The target was PaaC, a subunit of phenylacetate-CoA oxygenase from Actinomycetota.

Target sequence: MTALTKTLKPLDGYALALGDDALISSHRLSEWLTYAPDLEEEVALANIALDQLGQARHLLGFAGRSSGLSEDELAYQRVDREYRNSLLAELPNGDFAHTILRLFFFSTYQRLLYAGLTASADGELAAFAAKAAVEVGYHHEYAVSWTLRLGDGTEESHDRAAAALAELWPYTAELFAVDEDVAALAAEGLVPDPESLAGPWSEQVGTVLAQATLGTAPSGTWRPSGGRAGLHTEALGYLLAEMQSVHRAHPGATW

Its binding site was largely helical. Nonpolar side chains, including V43, L50, L53 and the loop residue W255, lay among polar and charged ones such as E42, N47, R57, D72 and E242.

The starting design was a minibinder of 65 residues: SPFKEFLKQFNPEEQVKIATAVVKGLLAMIRYGPLSLKEKEDTMQMIYDAYLDYKELEEEEEAAQ

Predicted complex (target, then binder):
Amino acid sequence: MTALTKTLKPLDGYALALGDDALISSHRLSEWLTYAPDLEEEVALANIALDQLGQARHLLGFAGRSSGLSEDELAYQRVDREYRNSLLAELPNGDFAHTILRLFFFSTYQRLLYAGLTASADGELAAFAAKAAVEVGYHHEYAVSWTLRLGDGTEESHDRAAAALAELWPYTAELFAVDEDVAALAAEGLVPDPESLAGPWSEQVGTVLAQATLGTAPSGTWRPSGGRAGLHTEALGYLLAEMQSVHRAHPGATW
Amino acid sequence: SPFKEFLKQFNPEEQVKIATAVVKGLLAMIRYGPLSLKEKEDTMQMIYDAYLDYKELEEEEEAAQ
């Protein structure tokens, strides 16, 4: 562990976590850019990936501003234990239904998060959030539309969406977790209280799942977490090895 | 766009192959090249623009039939 992020102020660490979510999400979405542009979904996913990358650049730049760390240093010189993205974001893509359901859960969260962040006492974060909220609103609309189509489509599309729901649902709880630093930032009016987002998120998601005929939220108590604290799945290690390989092999190269 | 005009020289099957080769080349730069995040963003925009050019041409040719 390089300890690059051990000296970050709490607000910068918060921005790092959101930036890591966006960066990892952008990478997962961009994996769909593997074939010709005759697939409308690949174009839509590419556009969403581009939006997420832009958000990541802004948030990582914010996170590093007081410590002299560039967005590129944060992206390319941290090991997996230093990343603060949610576990939901780093999971491998599966089939299309898996990607859509993840985007649906994640964009519903980001939409609520960024709407709350527009009220931040930090003017730069508030301005960022106002723009980002518009972008993720379109991501959310796209994901809702596809969730409905998959759930109420063919038996195969429904079964794939139901499988994705069952697999991904346990990972959604981490999005609303509150640690001591985040609680203090929320009390200062700098960030939204993550717990306050869970109710509206559950209501909106539940409405769409019912409309898609995917039923109610899965039961069960397993709730994986740790991404915000640097404890990740094996999937992040593979993702970072691909993303960072050239940068790490050539120390001192400019980025 | 110059790319769209270039693609018009080819039949639909060839247009797909060429657009795919361009996208794959740009994707390789993103994955394996020593790009800053800004350069990755610029390259992603080029991929997106190529998709849009091909999609627009496909729609125009279908409407003309």

It met the site through its second and third helices and the loop between them. All structures and outcomes here came from computation, not from measurement. Each step compared a variant with the incumbent, the best design up to that point.

## Step 1: Position 36

Mutating S to D at position 36 was predicted to be tolerated. This loop serine had rested against target W255, whereas aspartate sat near the like charge of target D72. Any repulsion was apparently too weak to matter. As with any tie, the incumbent stayed.

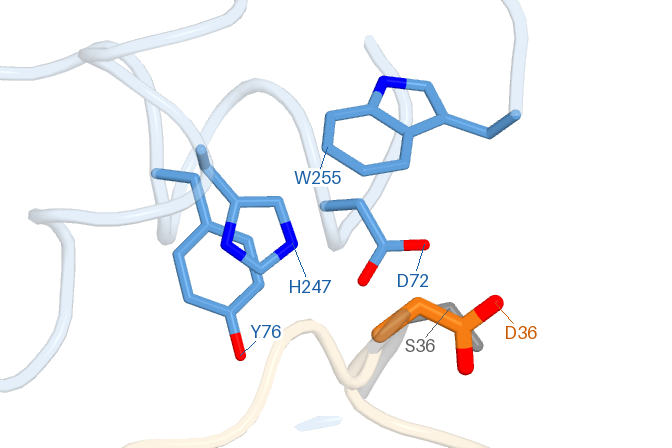
S to D at position 36, with the old side chain gray, the new one orange, and target D72, Y76, H247 and W255 blue. Here and below, any dashes link polar atoms that lie close in one sampled model; only those that persist from model to model count as bonds in the text.

## Step 2: Position 16

V to W at position 16, in the second helix, left the ranking about the same. Valine had no consistent target partner, and even the much larger tryptophan only grazed target L39, suggesting a position at the margin of the interface.

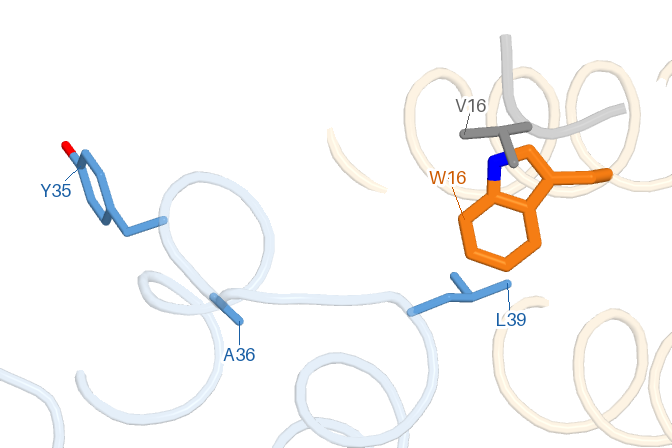
V to W at position 16, with target Y35, A36 and L39.

## Step 3: Position 37

L to F at position 37 brought a large predicted loss. At the start of the third helix, leucine had nestled among target R57, E71, A75 and Y76, with a backbone hydrogen bond to D72. Phenylalanine kept that bond and reached target L23, L53, A56 and L60, but no longer lay against Y76, and binder L35 lost its backbone hydrogen bond to target H247. The bulkier ring may have displaced the adjoining loop. Leucine was retained.

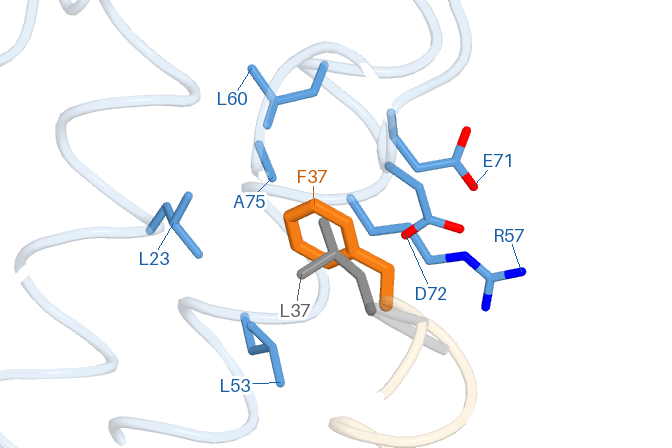
L to F at position 37, among target L23, L53, R57, L60, E71, D72 and A75.

## Step 4: Position 41

The variant with E to D at position 41 ranked level with the incumbent. From the third helix, either acid lay against target L53 and R57 and formed a salt bridge with the arginine, so the shorter side chain seemed to have enough reach. Binder M44 also picked up target A46.

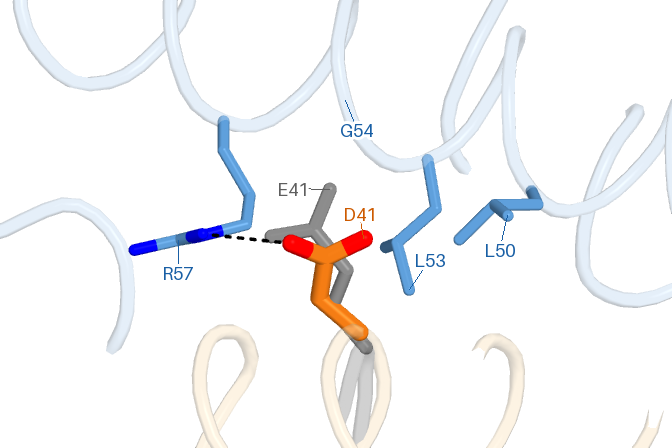
E to D at position 41, with target L50, L53, G54 and R57.

## Step 5: Position 45

Q to I at position 45 was predicted to be neutral. Both side chains leaned from the third helix onto target L50, which suggested that the glutamine amide was dispensable for this contact.

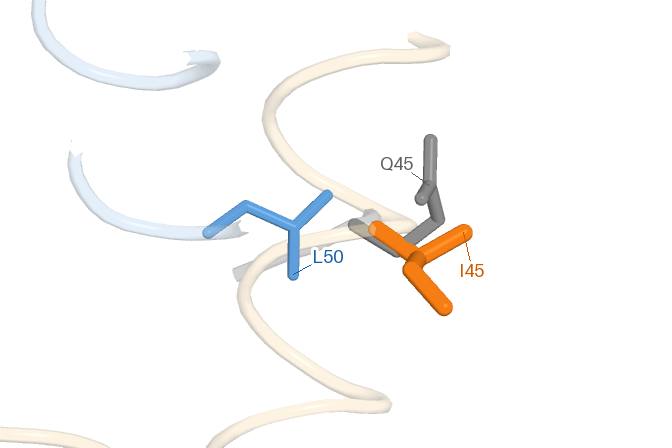
Q to I at position 45, beside target L50.

## Step 6: Position 31

Changing R to Q at position 31 made no appreciable predicted difference. A salt bridge from the second helix to target E242 became a hydrogen bond, and binder T20 gained contact with target P37. A neutral donor appeared to be an adequate partner for the glutamate.

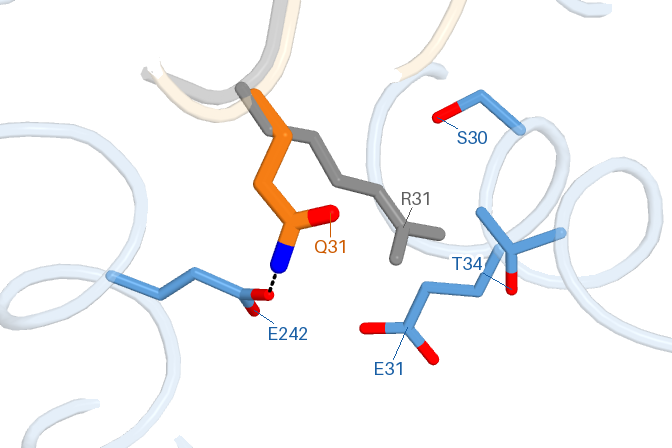
R to Q at position 31, with target S30, E31, T34 and E242.

## Step 7: Position 40

K to Y at position 40, in the third helix, ranked about the same. Lysine had donated a hydrogen bond to target Y76. Tyrosine instead lay against target L53, while binder L35 gained contact with target W255. The added packing may have offset the lost bond.

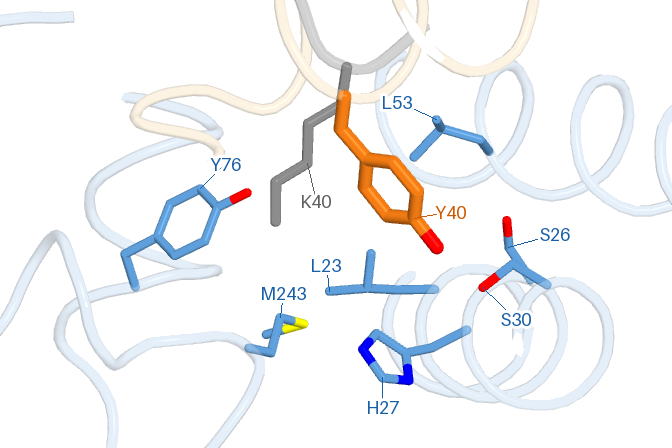
K to Y at position 40, with target residues including H27, L53, Y76 and M243.

## Step 8: Position 16

The mutation V to M at position 16 was predicted to be tolerated. Neither residue engaged the target consistently. The hydrogen bond from binder K40 to target Y76 disappeared without evident cost, again suggesting that it contributed little.

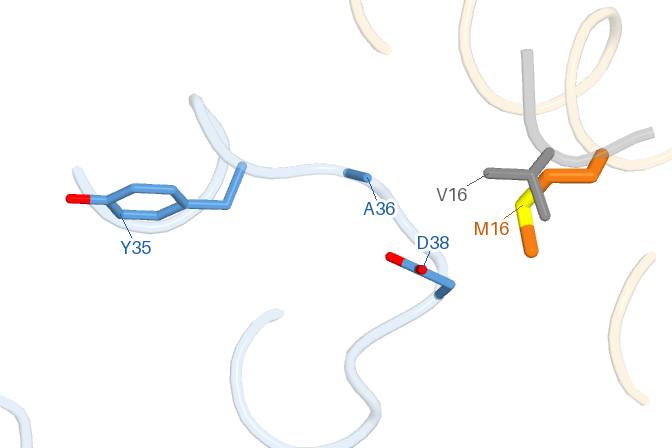
V to M at position 16, with target Y35, A36 and D38.

## Step 9: Position 45

Q to L at position 45 yielded neither a predicted gain nor a loss. Leucine preserved the contact with target L50. Elsewhere, binder V23 met target L39, binder R31 met target E31, and binder K24 formed a salt bridge with target E42. However, binder E41 lost its packing against target L53 and R57, as did binder Y48 against target V43. These shifts may have cancelled out.

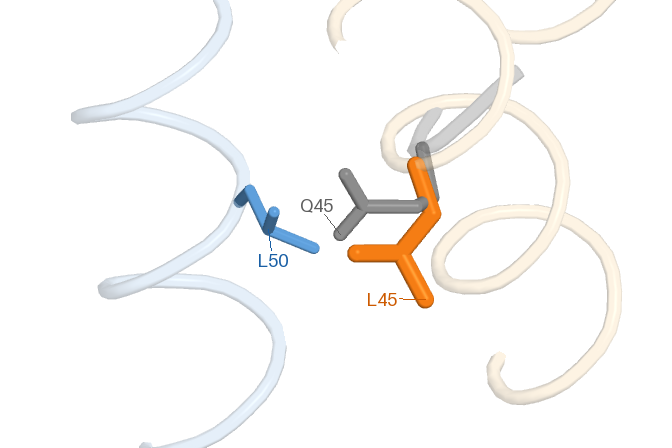
Q to L at position 45, beside target L50.

## Step 10: Position 37

L to Q at position 37 was predicted to be severely damaging. The variant could not be placed reliably on the target, so its contacts were unknown. Leucine had fitted among target R57, E71, A75 and Y76, where a polar amide would plausibly shed water without adequate compensation. The starting design remained the incumbent.

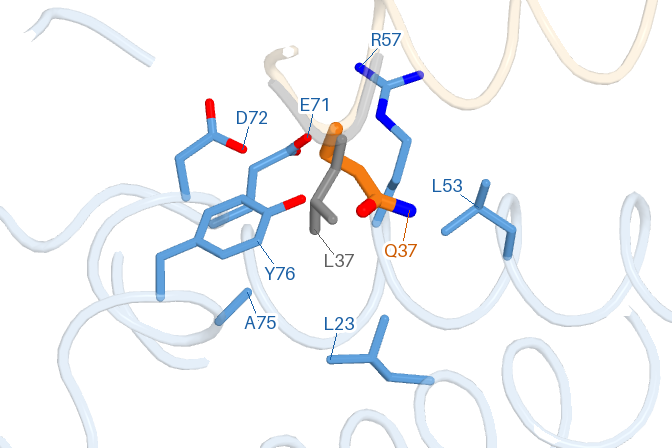
L to Q at position 37, overlaid on the earlier design's pose, with target residues including R57, E71, D72, A75 and Y76.

## Step 11: Position 47

I to V at position 47 was predicted to be advantageous. Isoleucine had touched target L33, whereas valine had no stable partner, but binder M44 and Y51 both gained contact with target A46. Trimming the side chain may have let the third helix settle more snugly. This variant became the incumbent.

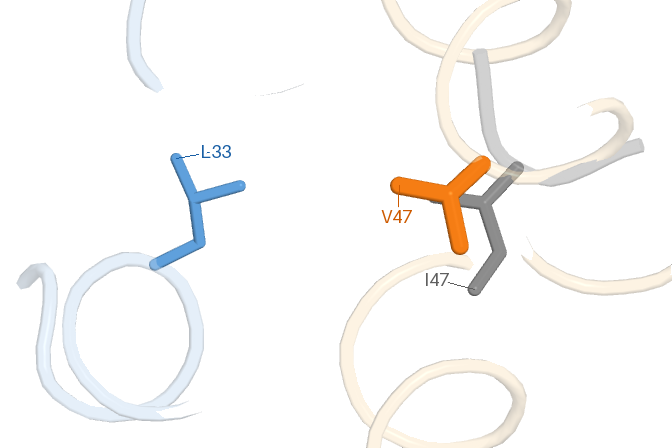
I to V at position 47, beside target L33.

## Step 12: Position 48

With Y to F at position 48, the design ranked worse. This third-helix tyrosine had covered target V43, A46 and N47, and phenylalanine gave up A46. Binder M44, Q45 and Y51 also lost target A46, L50 and L33, respectively, although Y51 gained target P37. The hydroxyl may have helped seat the helix, but no modelled hydrogen bond explained how. Tyrosine stayed.

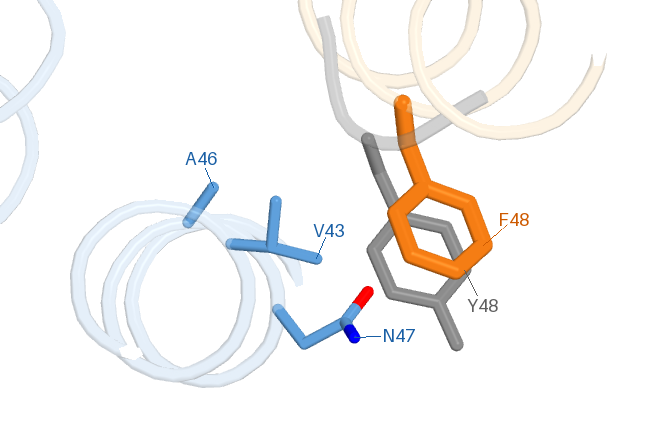
Y to F at position 48, with target V43, A46 and N47.

## Step 13: Position 54

Y to L at position 54 produced a predicted gain. Both residues, farther along the third helix, rested on target L39, and binder K55 now joined in. A smaller aliphatic side chain perhaps fitted the target leucine while leaving room for its neighbour. The mutation was carried forward alongside binder V47.

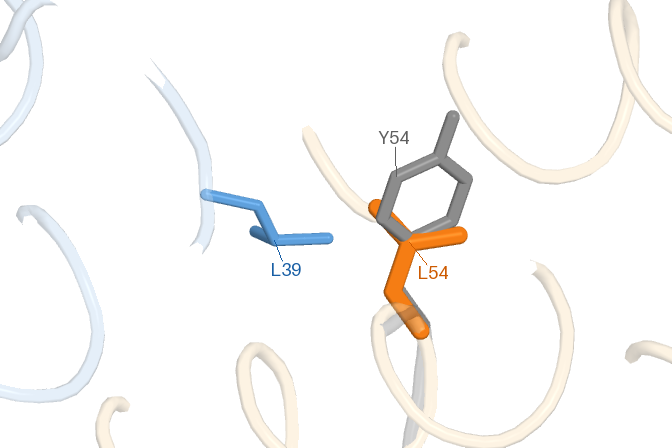
Y to L at position 54, beside target L39.

## Step 14: Position 30

I to M at position 30 ranked on a par with the incumbent. This second-helix isoleucine had only brushed target S30, and methionine made no lasting contact. Binder Y51 gained a hydrogen bond to the backbone of target T34, perhaps balancing the packing lost by binder R31 and Y32 against target E31 and E242, respectively.

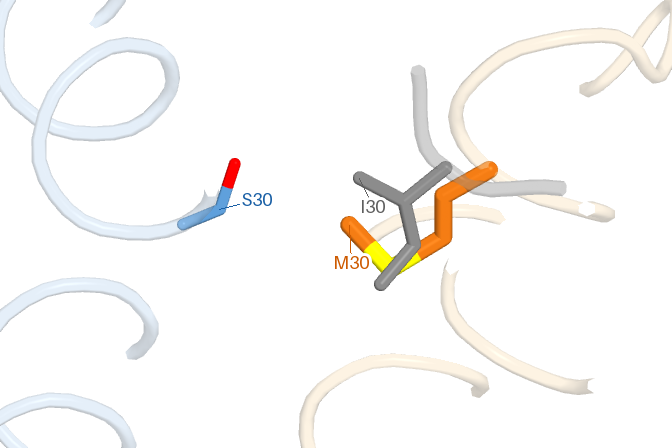
I to M at position 30, beside target S30.

## Step 15: Position 58

Predicted binding was essentially unchanged by E to I at position 58. Late in the third helix, glutamate had lain against target L39, which isoleucine merely skimmed. Neither the more hydrophobic side chain nor a hydrogen bond gained between binder Y51 and target E42 brought a net benefit.

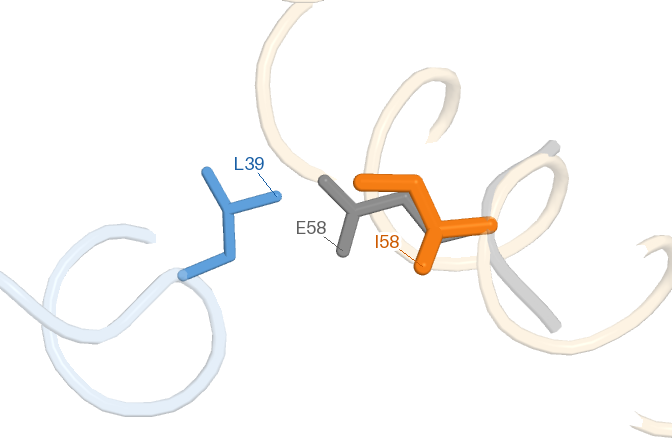
E to I at position 58, beside target L39.

## Step 16: Position 51

The variant with Y to L at position 51 was predicted to bind better. Tyrosine had reached from the third helix to target L39, E42, V43 and A46, and leucine kept all but A46. The contacts alone did not explain the gain, although a compact aliphatic group may have matched target L39 and V43 more comfortably than a ring. The mutation joined the incumbent.

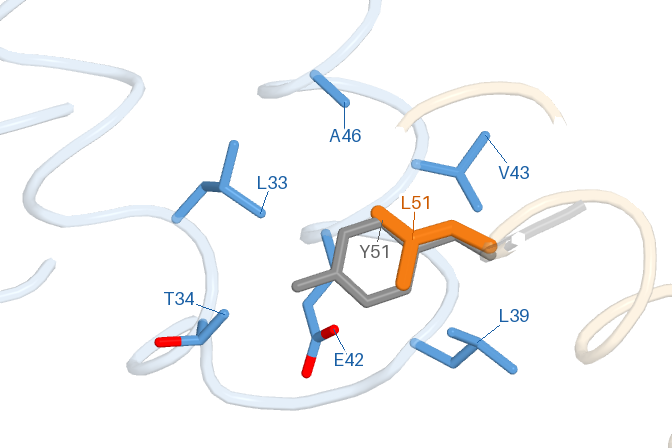
Y to L at position 51, with target residues including L39, E42, V43 and A46.

## Step 17: Position 36

S to A at position 36 was predicted to be tolerated. In this background, both residues made only glancing contact with target D72 and Y76, so the hydroxyl seemed unnecessary. Binder R31 lost its packing against target E242, and binder L35 its backbone hydrogen bond to target H247. Losing that same bond was therefore unlikely to be the whole explanation in step 3.

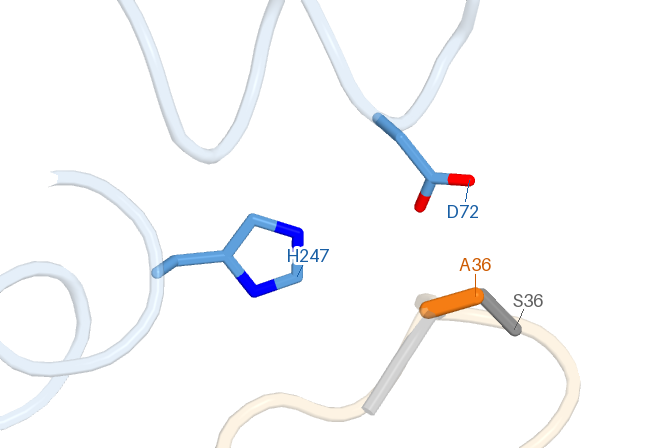
S to A at position 36, with target D72 and H247.

## Step 18: Position 45

Q to N at position 45 resulted in a predicted loss. Asparagine still touched target L50, but binder L27 parted from target S30, and binder M44 from target A49. Since isoleucine and leucine had been tolerated in an earlier background, asparagine, being both short and polar, may have offered too little nonpolar surface. Glutamine was kept.

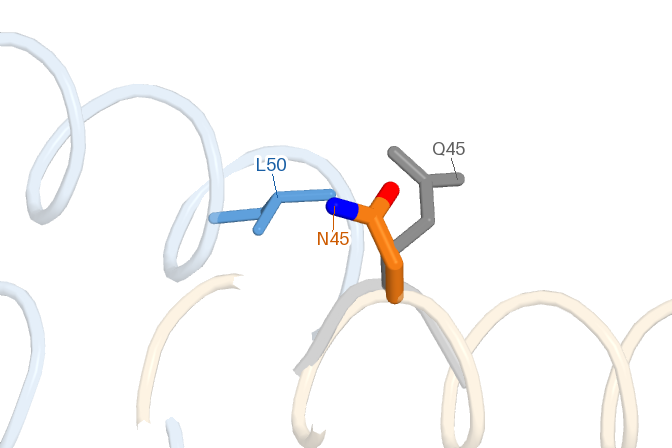
Q to N at position 45, beside target L50.

## The resulting design

The best design combined I to V at position 47, Y to L at position 51 and Y to L at position 54. It ranked far better than the start, and its interface was predicted with confidence.

Final sequence: SPFKEFLKQFNPEEQVKIATAVVKGLLAMIRYGPLSLKEKEDTMQMVYDALLDLKELEEEEEAAQ

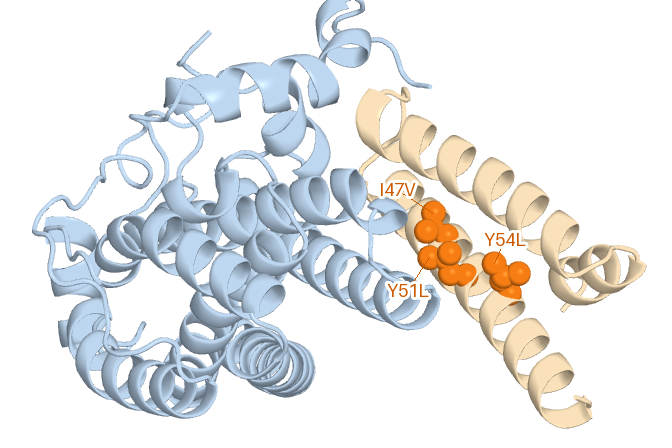
The whole final complex, with the target pale blue, the binder pale orange and the side chains that differ from the start as orange spheres.

The predictions favored a binder whose third helix carried most of the interface. At one end, they preferred leucine at position 37, beside target A75 and Y76, and strongly penalized both phenylalanine and glutamine. Either acid at position 41 could pair with target R57. In the middle, where binder M44 covered target A46, A49 and L50, they favored valine over isoleucine at 47 and tyrosine over phenylalanine at 48. Position 45 accepted glutamine, isoleucine or leucine against target L50, while asparagine was disfavored.

The binder's loop added backbone hydrogen bonds from L35 and packing from P34, while positions 16, 30, 31, 36, 40 and 58 were indifferent to the mutations tried. At the far end of the third helix, around target L39 and V43, the predictions favored compact aliphatic side chains, with leucine rather than tyrosine at binder positions 51 and 54.